The target is a protein from the grass family, Poaceae, that contains a plant-type leucine-rich repeat N-terminal domain. The binding site lies near the C-terminal end of the sequence shown, which may be only part of the protein, and comprises a short helix, a strand and their adjoining loops.

Target sequence: MLHRSATSFLLLLLSATTFSHGVSLTTHALWQPQPPAGSNTASCIGKERDALLAFKQGITSDPEGDLASWNEDQEDCCRWRGVQCSNATGHVLKLRLRNKHADPYGNPITPLVGQISQSLLALERLEYLDLSSNHLEGTTGRIPEFLGSLKNLKYLNLSGNMFSDKVPSQLGNLSNLQYLDLSGT

Starting minibinder, 65 residues: MEPRIVEIRIGDFSLEVDPTAVTGEYAEFPARRRDGSLVRLRLKRNPDAPNGLPIVDPESVEELN

Predicted structure:
């Protein structure tokens, strides 16, 4: 599946240097071949990919394999199930991990189980976080205070999880928020 | 400036809040219970984030009408 394009990049670099009219001519300047295909589709940012993998490490049960695509063999985290990125920048904009498998009474059948990792703070552009209908908790059983530092959030849905009723005051810092669902906990 | 309405669901309650309309330590808003009944819900203002969400005490419920 992946044909290793490293050879193609090397040939393009050599062509660029012979015609570039004095690209600074350090090996640092060679780090600038433009990605050829997908200039409109930026790939996953490594720091954010690592943050998503750290989030996955906090999950102790995933019966449906909702996070199975989240692995290092899938280099582009923007292709991972539940992850949506900016086409222009590659930043993760949305995490959609709502559990859609419930019994007729609305109880989750195959929920994600675990703790919500602080690693999500590395998702600096995150606008949409849906973790609803799972068995997720914060480090103390409360809604994690750090969610109030995700300054770009517009949508936060933690409904149907294992939180205490206390709402951390830090959520008040979410000045862009348009929707908040903490029900059913 | 255009009002920003935040839709909030917490506990058994659903309400819509304009954070800029909260001027005191507490503010009262209409809310709906899960069964659709209207109540009044008192919200505690978050002094550290005046544009943010009020802190809600869901046991502090007053019925409208």
């Amino acid at each position: 599946m992946l044909h290793r394009s490293a050879t193609s990049f090397l040939l393009l670099l050599l062509s660029a240097t012979t015609f570039s009219h004095g690209v600074s001519l350090t090996t640092h300047a060679l780090w600038q071949p433009q990605p050829p295909a997908g200039s409109n589709t930026a790939s996953c940012i490594g720091k954010e990919r690592d943050a998503l993998l750290a989030f996955k490490q906090g999950i102790t049960s995933d019966p449906e394999g909702d996070l199975a695509s989240w692995n290092e063999d899938q280099e582009d985290c923007c292709r991972w199930r539940g992850v949506q990125c900016s086409n222009a920048t590659g930043h993760v904009l949305k995490l959609r991990l709502r559990n859609k498998h419930a019994d007729p009474y609305g109880n989750p059948i195959t929920p994600l189980v675990g703790q919500i990792s602080q690693s999500l703070l590395a998702l600096e552009r995150l606008e949409y976080l849906d973790l609803s209908s799972n068995h997720l908790e914060g480090t103390t059983g409360r809604i994690p205070e750090f969610l109030g530092s995700l300054k770009n959030l517009k949508y936060l849905n933690l409904s149907g999880n294992m939180f205490s009723d206390k709402v951390p005051s830090q959520l008040g810092n979410l000045s862009n928020l348009q929707y908040l669902d903490l029900s059913g906990t | 400036m255009e009002p920003r309405i935040v839709e909030i669901r917490i506990g058994d309650f659903s309400l819509e809040v304009d954070p800029t309309a909260v001027t005191g330590e507490y503010a009262e808003f209409p809310a709906r219970r899960r069964d659709g009944s209207l109540v009044r819900l008192r919200l505690k203002r978050n002094p550290d984030a005046p544009n943010g969400l009020p802190i809600v005490d869901p046991e502090s419920v007053e019925e409208l009408n």

The target helix runs from Ser169 to Asn173, and the strand from Tyr179 to Asp181. The binder's first strand pairs with this strand through the backbones of Glu7 and Arg9, while the binder loop spanning Asn46 to Ile55 lies against the helix. All structures and effects on binding described here are computed, and none is measured. Each trial makes replacements in the best design so far, called the incumbent, and is compared with it.

## Trial 1: N46Q and L53S

Together, N46Q and L53S are predicted to impair binding severely. In the incumbent, binder Asn46 hydrogen-bonds to the backbone of target Ser169, and binder Leu53 rests against target Leu177. The variant cannot be placed reliably on the target. A longer amide may miss its backbone partner, and serine would offer Leu177 little nonpolar surface.

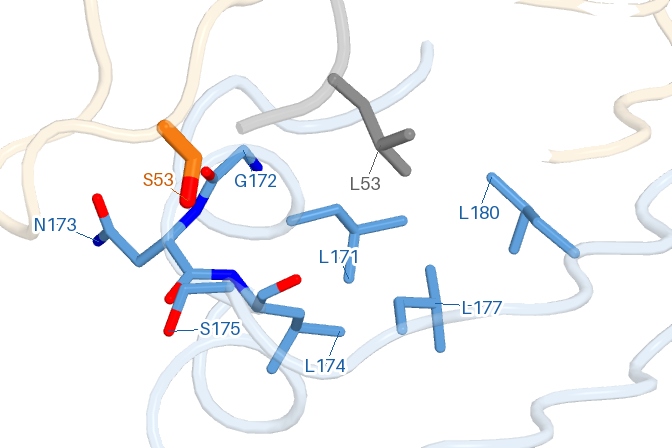
L53S is overlaid on the incumbent's pose near target Leu171, Gly172 and Leu177, with the old side chain in gray, the new one in orange and target residues in blue. Throughout, dashed lines are the polar contacts of just the one model drawn; the text goes by what most predictions agree on, which may be fewer bonds.

## Trial 2: R9M and I55T

Predicted affinity is much lower with R9M and I55T. Binder Arg9 originally hydrogen-bonds to target Tyr179 and lies against Asp181, while binder Ile55 touches target Ser169. No dependable pose emerges for the variant, so the cause is uncertain. Methionine removes a positive charge beside an acidic residue, and threonine makes a hydrophobic position smaller and more polar.

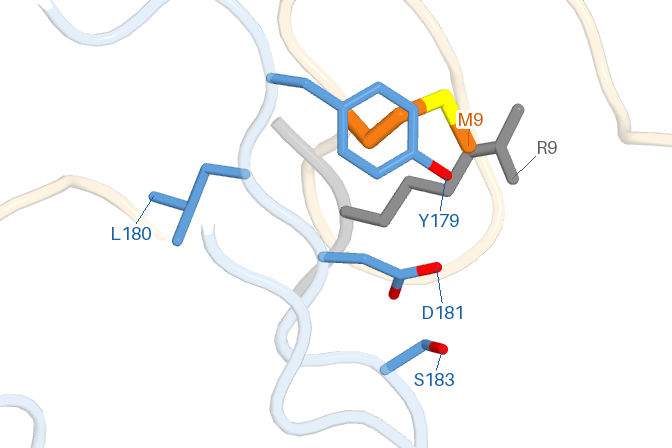
R9M is shown beside target Tyr179, Leu180 and Asp181.

## Trial 3: E7P, N51S and L53Y

The combination of E7P, N51S and L53Y comes out behind in the prediction. Its binding geometry is unresolved, but proline lacks the amide hydrogen that binder Glu7 can use in pairing with target Gln178 and Leu180. Tyrosine may also fit less well than leucine against target Leu177, whereas binder Asn51 only grazes target Gly172 and has little contact to lose.

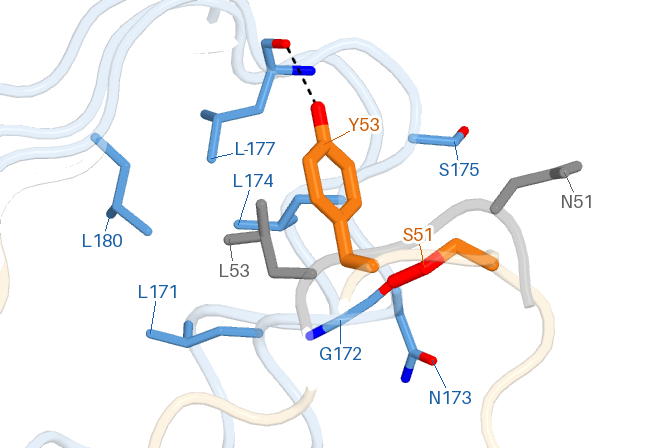
L53Y and N51S appear with the target segment from Leu171 to Ser175 and with Leu177.

## Trial 4: L43M and S60V

The pair L43M and S60V is computed to be strongly favorable, and this variant becomes the incumbent. The positions lie in the binder's fourth and fifth strands, and neither keeps a persistent contact with the target before or after. Elsewhere, binder Asn46 gains a hydrogen bond to target Asn173. The contacts do not readily explain so large an effect. It may act through the binder's own fold, since valine generally suits a strand better than serine does.

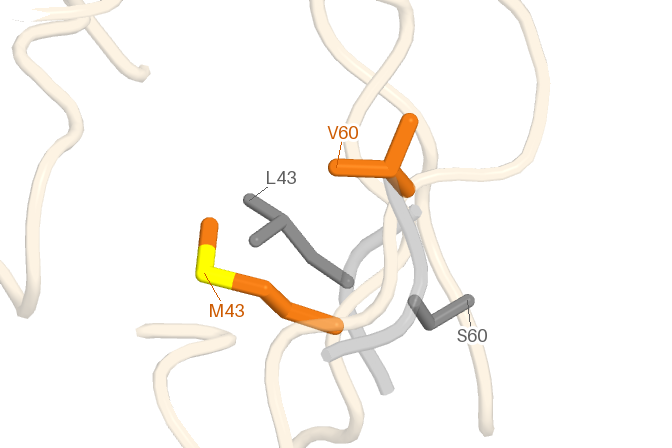
L43M and S60V are shown with no target residue near enough to draw.

## Trial 5: V6I and E7R

With V6I and E7R, predicted affinity is lower. Binder Ile6 meets target Leu177 and Gln178 as valine does, and binder Arg7 preserves both the backbone pairing and the contact with target Tyr179. The visible loss is nearby, where binder Arg4 no longer rests on target Ser175. Added bulk on the strand may displace it, although the evidence is indirect.

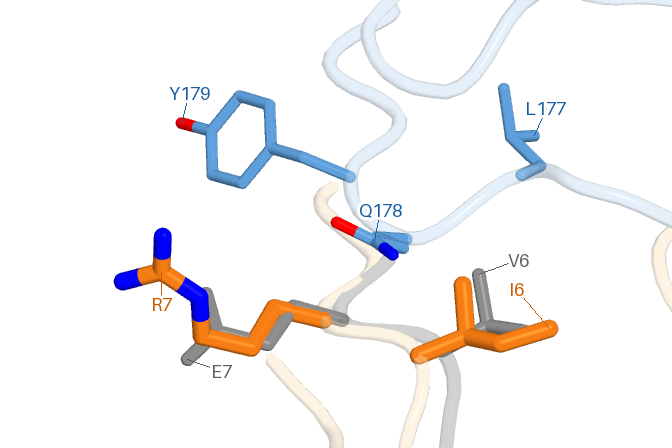
V6I and E7R face target Leu177, Gln178 and Tyr179.

## Trial 6: E7R, N46S and V56L

A variant carrying E7R, N46S and V56L comes out ahead in the prediction, and all three replacements are carried forward. Binder Arg7 makes the same contacts as glutamate. Binder Ser46 still touches target Ser169 but gives up the hydrogen bonds to Ser169 and Asn173. At binder position 56, valine reaches only target Ser169, whereas leucine extends to Val167 as well. This added hydrophobic contact is a plausible source of the gain.

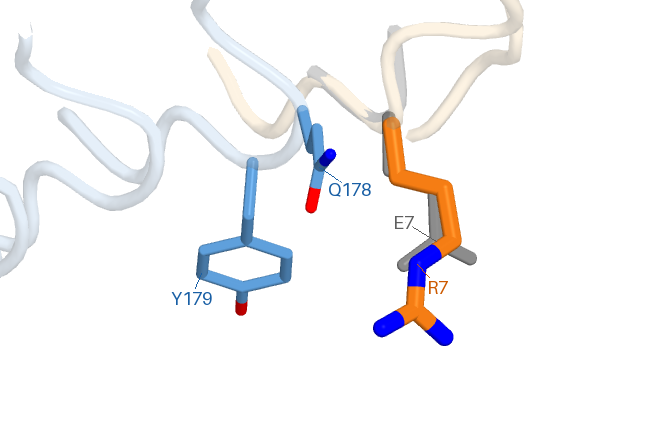
E7R is shown next to target Gln178 and Tyr179.

## Trial 7: R7E, P19V and S46N

Predicted affinity is essentially unchanged by R7E, P19V and S46N, so the incumbent stays. Binder Glu7 keeps the strand pairing, Asn46 recovers its hydrogen bond to the backbone of target Ser169, and binder position 19 has no lasting target contact. Binder Arg4 also picks up a contact with target Asn176. Because two of the previous replacements are reversed without net cost, V56L is the likeliest contributor to that earlier gain, provided P19V is neutral.

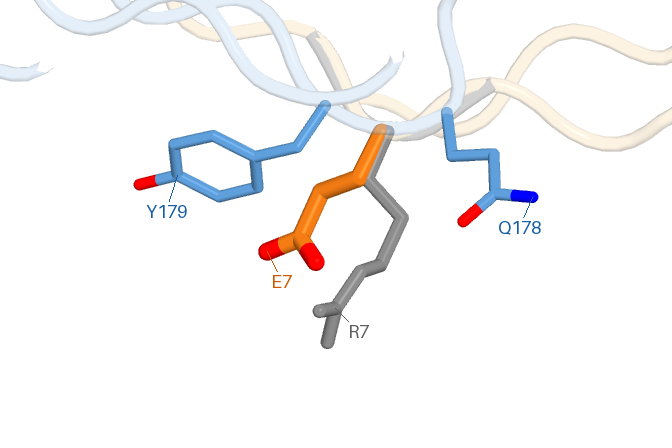
R7E is shown with target Gln178 and Tyr179.

## Trial 8: V6W and G11L

Introducing V6W and G11L is computed to be highly unfavorable. Binder Trp6 hydrogen-bonds to the backbone of target Leu177 but loses valine's packing against that residue. Binder Leu11 reaches target Asp165, where glycine only skims Ser183 and Gly184. Although binder Ile55 gains contact with target Gly172, binder Arg4 loses its hold on target Ser175, and binder Leu56 parts from target Val167. The larger side chains appear to disturb the fit across the site.

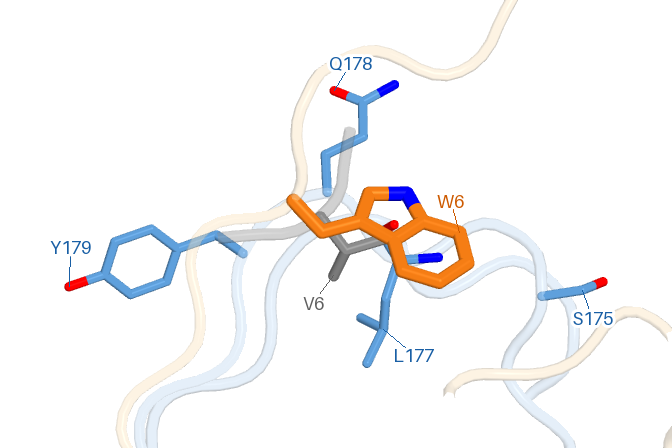
V6W lies near target Ser175, Leu177 and Gln178.

## Trial 9: A49Y and L53N

The replacements A49Y and L53N are predicted to improve binding, and both enter the incumbent. Binder Ala49 touches only target Asn173, while tyrosine spreads along the helix over Ser169, Gln170, Gly172 and Asn173. Binder Asn53 keeps the main-chain hydrogen bond to target Gly172 and trades packing against Leu177 for hydrogen bonds to the backbone of Leu171 and Leu174. A short amide suits the exposed backbone at the end of a helix, so either replacement, or both, could account for the gain.

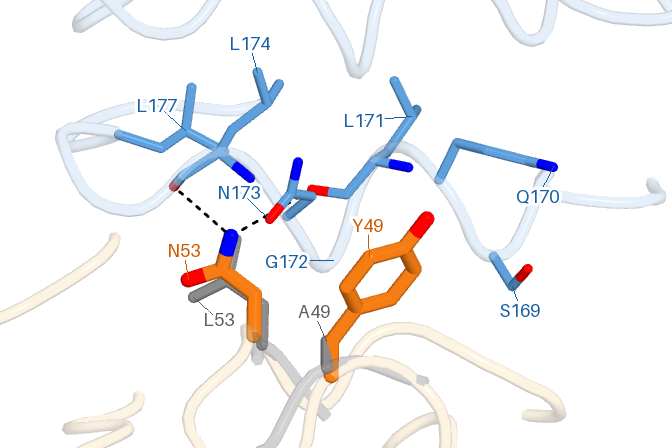
A49Y and L53N are shown along target Ser169 to Leu174, with Leu177 nearby.

## Trial 10: I8Q and R9H

The variant with I8Q and R9H falls far behind in the prediction. Binder position 8 has only marginal contact with target Leu180 in either form. Binder His9 maintains the strand pairing but lacks arginine's salt bridge to target Asp181, consistent with a shorter, mostly neutral side chain. In addition, binder Asn53 loses its bonds to target Leu171 and Leu174, and binder Ile55 leaves target Leu180. Both the lost charge and a polar glutamine near that leucine may contribute.

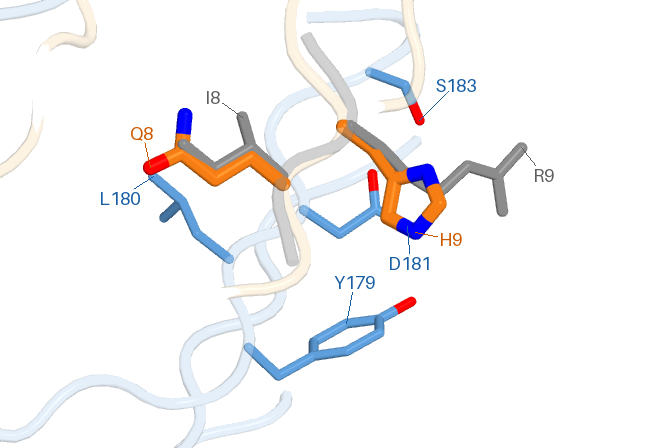
I8Q and R9H appear opposite target Tyr179, Leu180 and Asp181.

## Trial 11: I8K and I55M

Predicted affinity drops sharply with I8K and I55M. In the incumbent, binder Ile55 sits against a hydrophobic patch formed by target Val167, Leu171 and Leu180, with binder Ile8 at its edge. The variant yields no trustworthy pose. Lysine would bring a charge close to the patch, and flexible methionine may fill it less well than branched isoleucine.

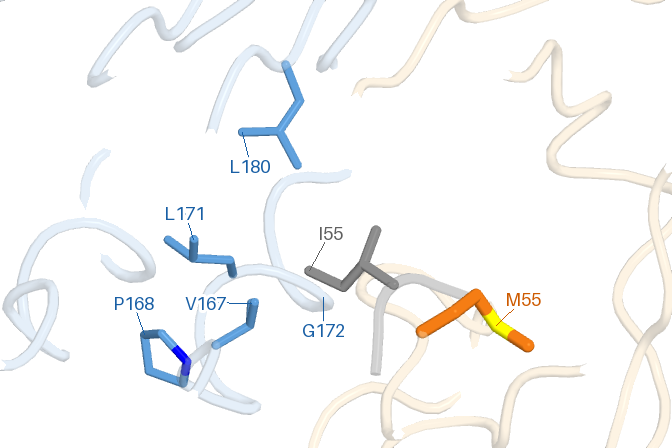
I55M is superimposed on the incumbent's pose among target Val167, Leu171 and Leu180.

## Trial 12: R9V and L56D

Combining R9V with L56D is predicted to impair binding greatly. Binder Val9 retains the backbone pairing and still touches target Asp181, but cannot form the salt bridge. Binder Asp56 gains a hydrogen bond to target Ser169 while losing contact with Val167, and target Leu180 now meets binder Ile8 instead of Ile55. The new contacts apparently do not repay the loss of charge pairing and nonpolar cover.

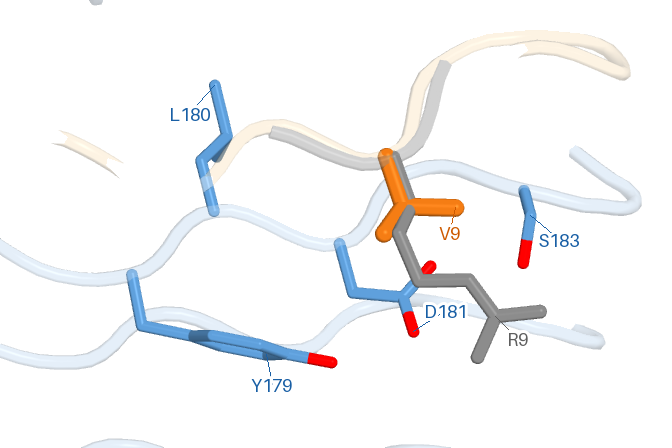
R9V is shown beside target Tyr179, Asp181 and Ser183.

## Trial 13: N53W and L56M

The design bearing N53W and L56M comes out well behind the incumbent, with much lower predicted affinity. Binder Trp53 hydrogen-bonds to the backbone of target Gly172 and Leu174 and lies against Leu177, but asparagine's bond to Leu171 is gone. Binder Met56 keeps target Ser169 and loses Val167. The indole may be too bulky for the helix end, or leucine's shape may matter at position 56.

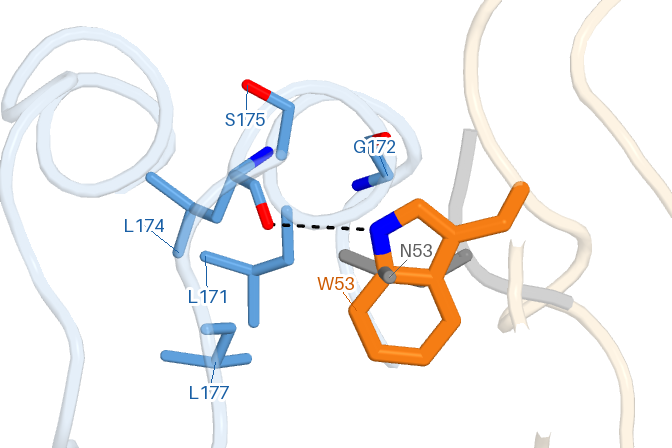
N53W appears near target Leu171, Gly172, Leu174 and Leu177.

## Trial 14: Y49N, G52T and I55L

The set Y49N, G52T and I55L is computed to be very unfavorable. Binder Asn49 merely brushes target Asn173, in place of tyrosine's broad cover of the helix, and binder Leu55 makes no stable contact with the hydrophobic patch. Binder Thr52 engages target Gly172 and Asn173 more closely than glycine does, and binder Asp48 gains a hydrogen bond to target Ser169. However, the whole binder shifts, separating its Arg4 from packing against target Ser175 and breaking the bonds from its Asn53 to target Leu171 and Leu174. No single replacement can be assigned the loss.

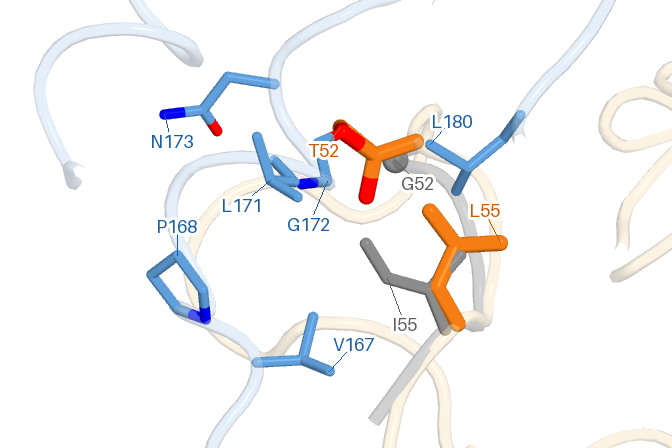
G52T and I55L are shown with target Val167, Leu171, Gly172, Asn173 and Leu180.

## Trial 15: G11H, G52N and N53L

Predicted affinity is lower after G11H, G52N and N53L. Binder His11 makes only glancing contacts, binder Asn52 adds a hydrogen bond to target Asn173, and binder Ile8 gains contact with target Leu180. Binder Leu53 again rests on target Leu177, at the expense of the bonds to Leu171 and Leu174. The result agrees with trial 9 in suggesting a preference for asparagine here, though neither trial isolates it.

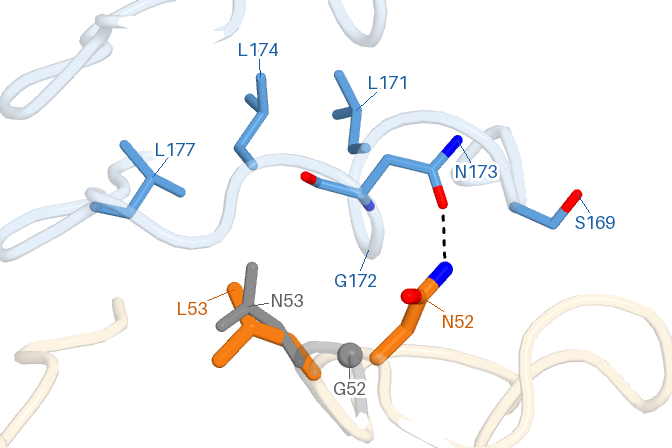
G52N and N53L lie by target Gly172, Asn173 and Leu177.

## Trial 16: R4Y, N53R and I55V

Taken together, R4Y, N53R and I55V are predicted to weaken binding greatly. The variant has no well-defined pose, so any explanation rests on the incumbent. Tyrosine may not reproduce the hydrogen bonds from binder Arg4 to the backbone of target Ser175 and Leu177. Arginine is much longer than the asparagine fitted at the helix end, and valine would fill less of the hydrophobic patch.

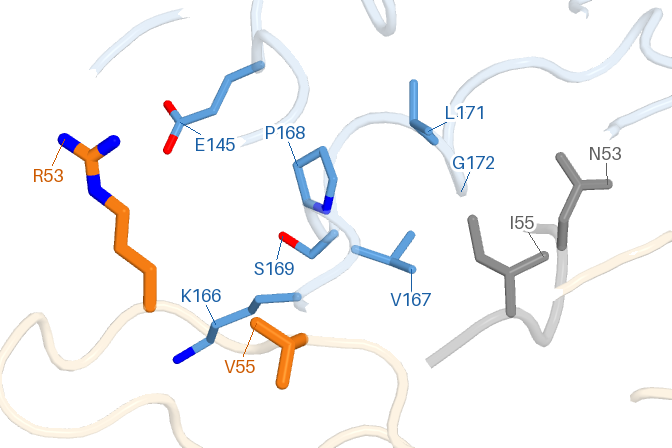
N53R and I55V are overlaid on the incumbent's pose near target Val167, Ser169, Leu171 and Gly172.

## The preferred design and its interface

The best design overall is that of trial 9, whose predicted affinity is far higher than the starting design's and whose interface is modelled with confidence. It carries E7R, L43M, N46S, A49Y, L53N, V56L and S60V.

Final sequence: MEPRIVRIRIGDFSLEVDPTAVTGEYAEFPARRRDGSLVRLRMKRSPDYPNGNPILDPEVVEELN

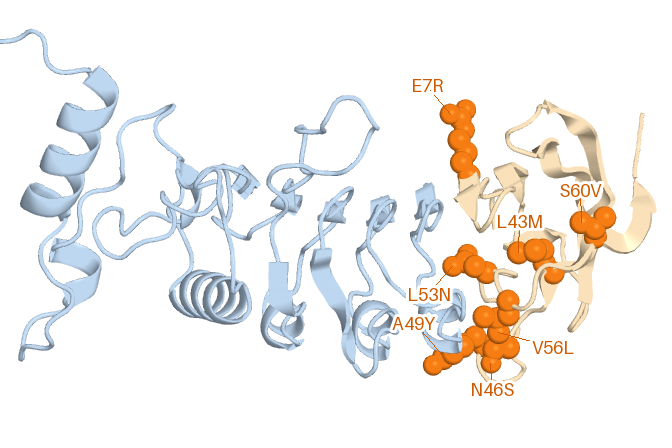
The final complex is shown with the target in pale blue, the binder in pale orange and the side chains that differ from the start as orange spheres.

The predictions favor a binder strand that pairs with the target backbone at Gln178, Leu180 and Leu182 through binder positions 7 and 9. Position 7 accepts glutamate or arginine, while position 9 fares best as arginine, which can form a salt bridge with target Asp181. Alongside them, the preferred binder has a compact Val6 against target Leu177 and an Arg4 that bonds to the backbone of the target loop.

At the target helix, the predictions favor a broad aromatic side chain at binder position 49 and a short amide at 53. Binder Ile55 and Leu56 supply branched aliphatic cover for the patch around target Val167. Binder Met43 and Val60 are worth retaining as a pair, although they lie outside the interface.

Designs fare worse in the prediction when they include proline in the pairing strand, added bulk at binder positions 6, 11 or 52, polar residues at 8, large side chains at 53, or departures from Arg9, Ile55 or Leu56. Because these replacements occur only in combinations, each individual preference remains an inference.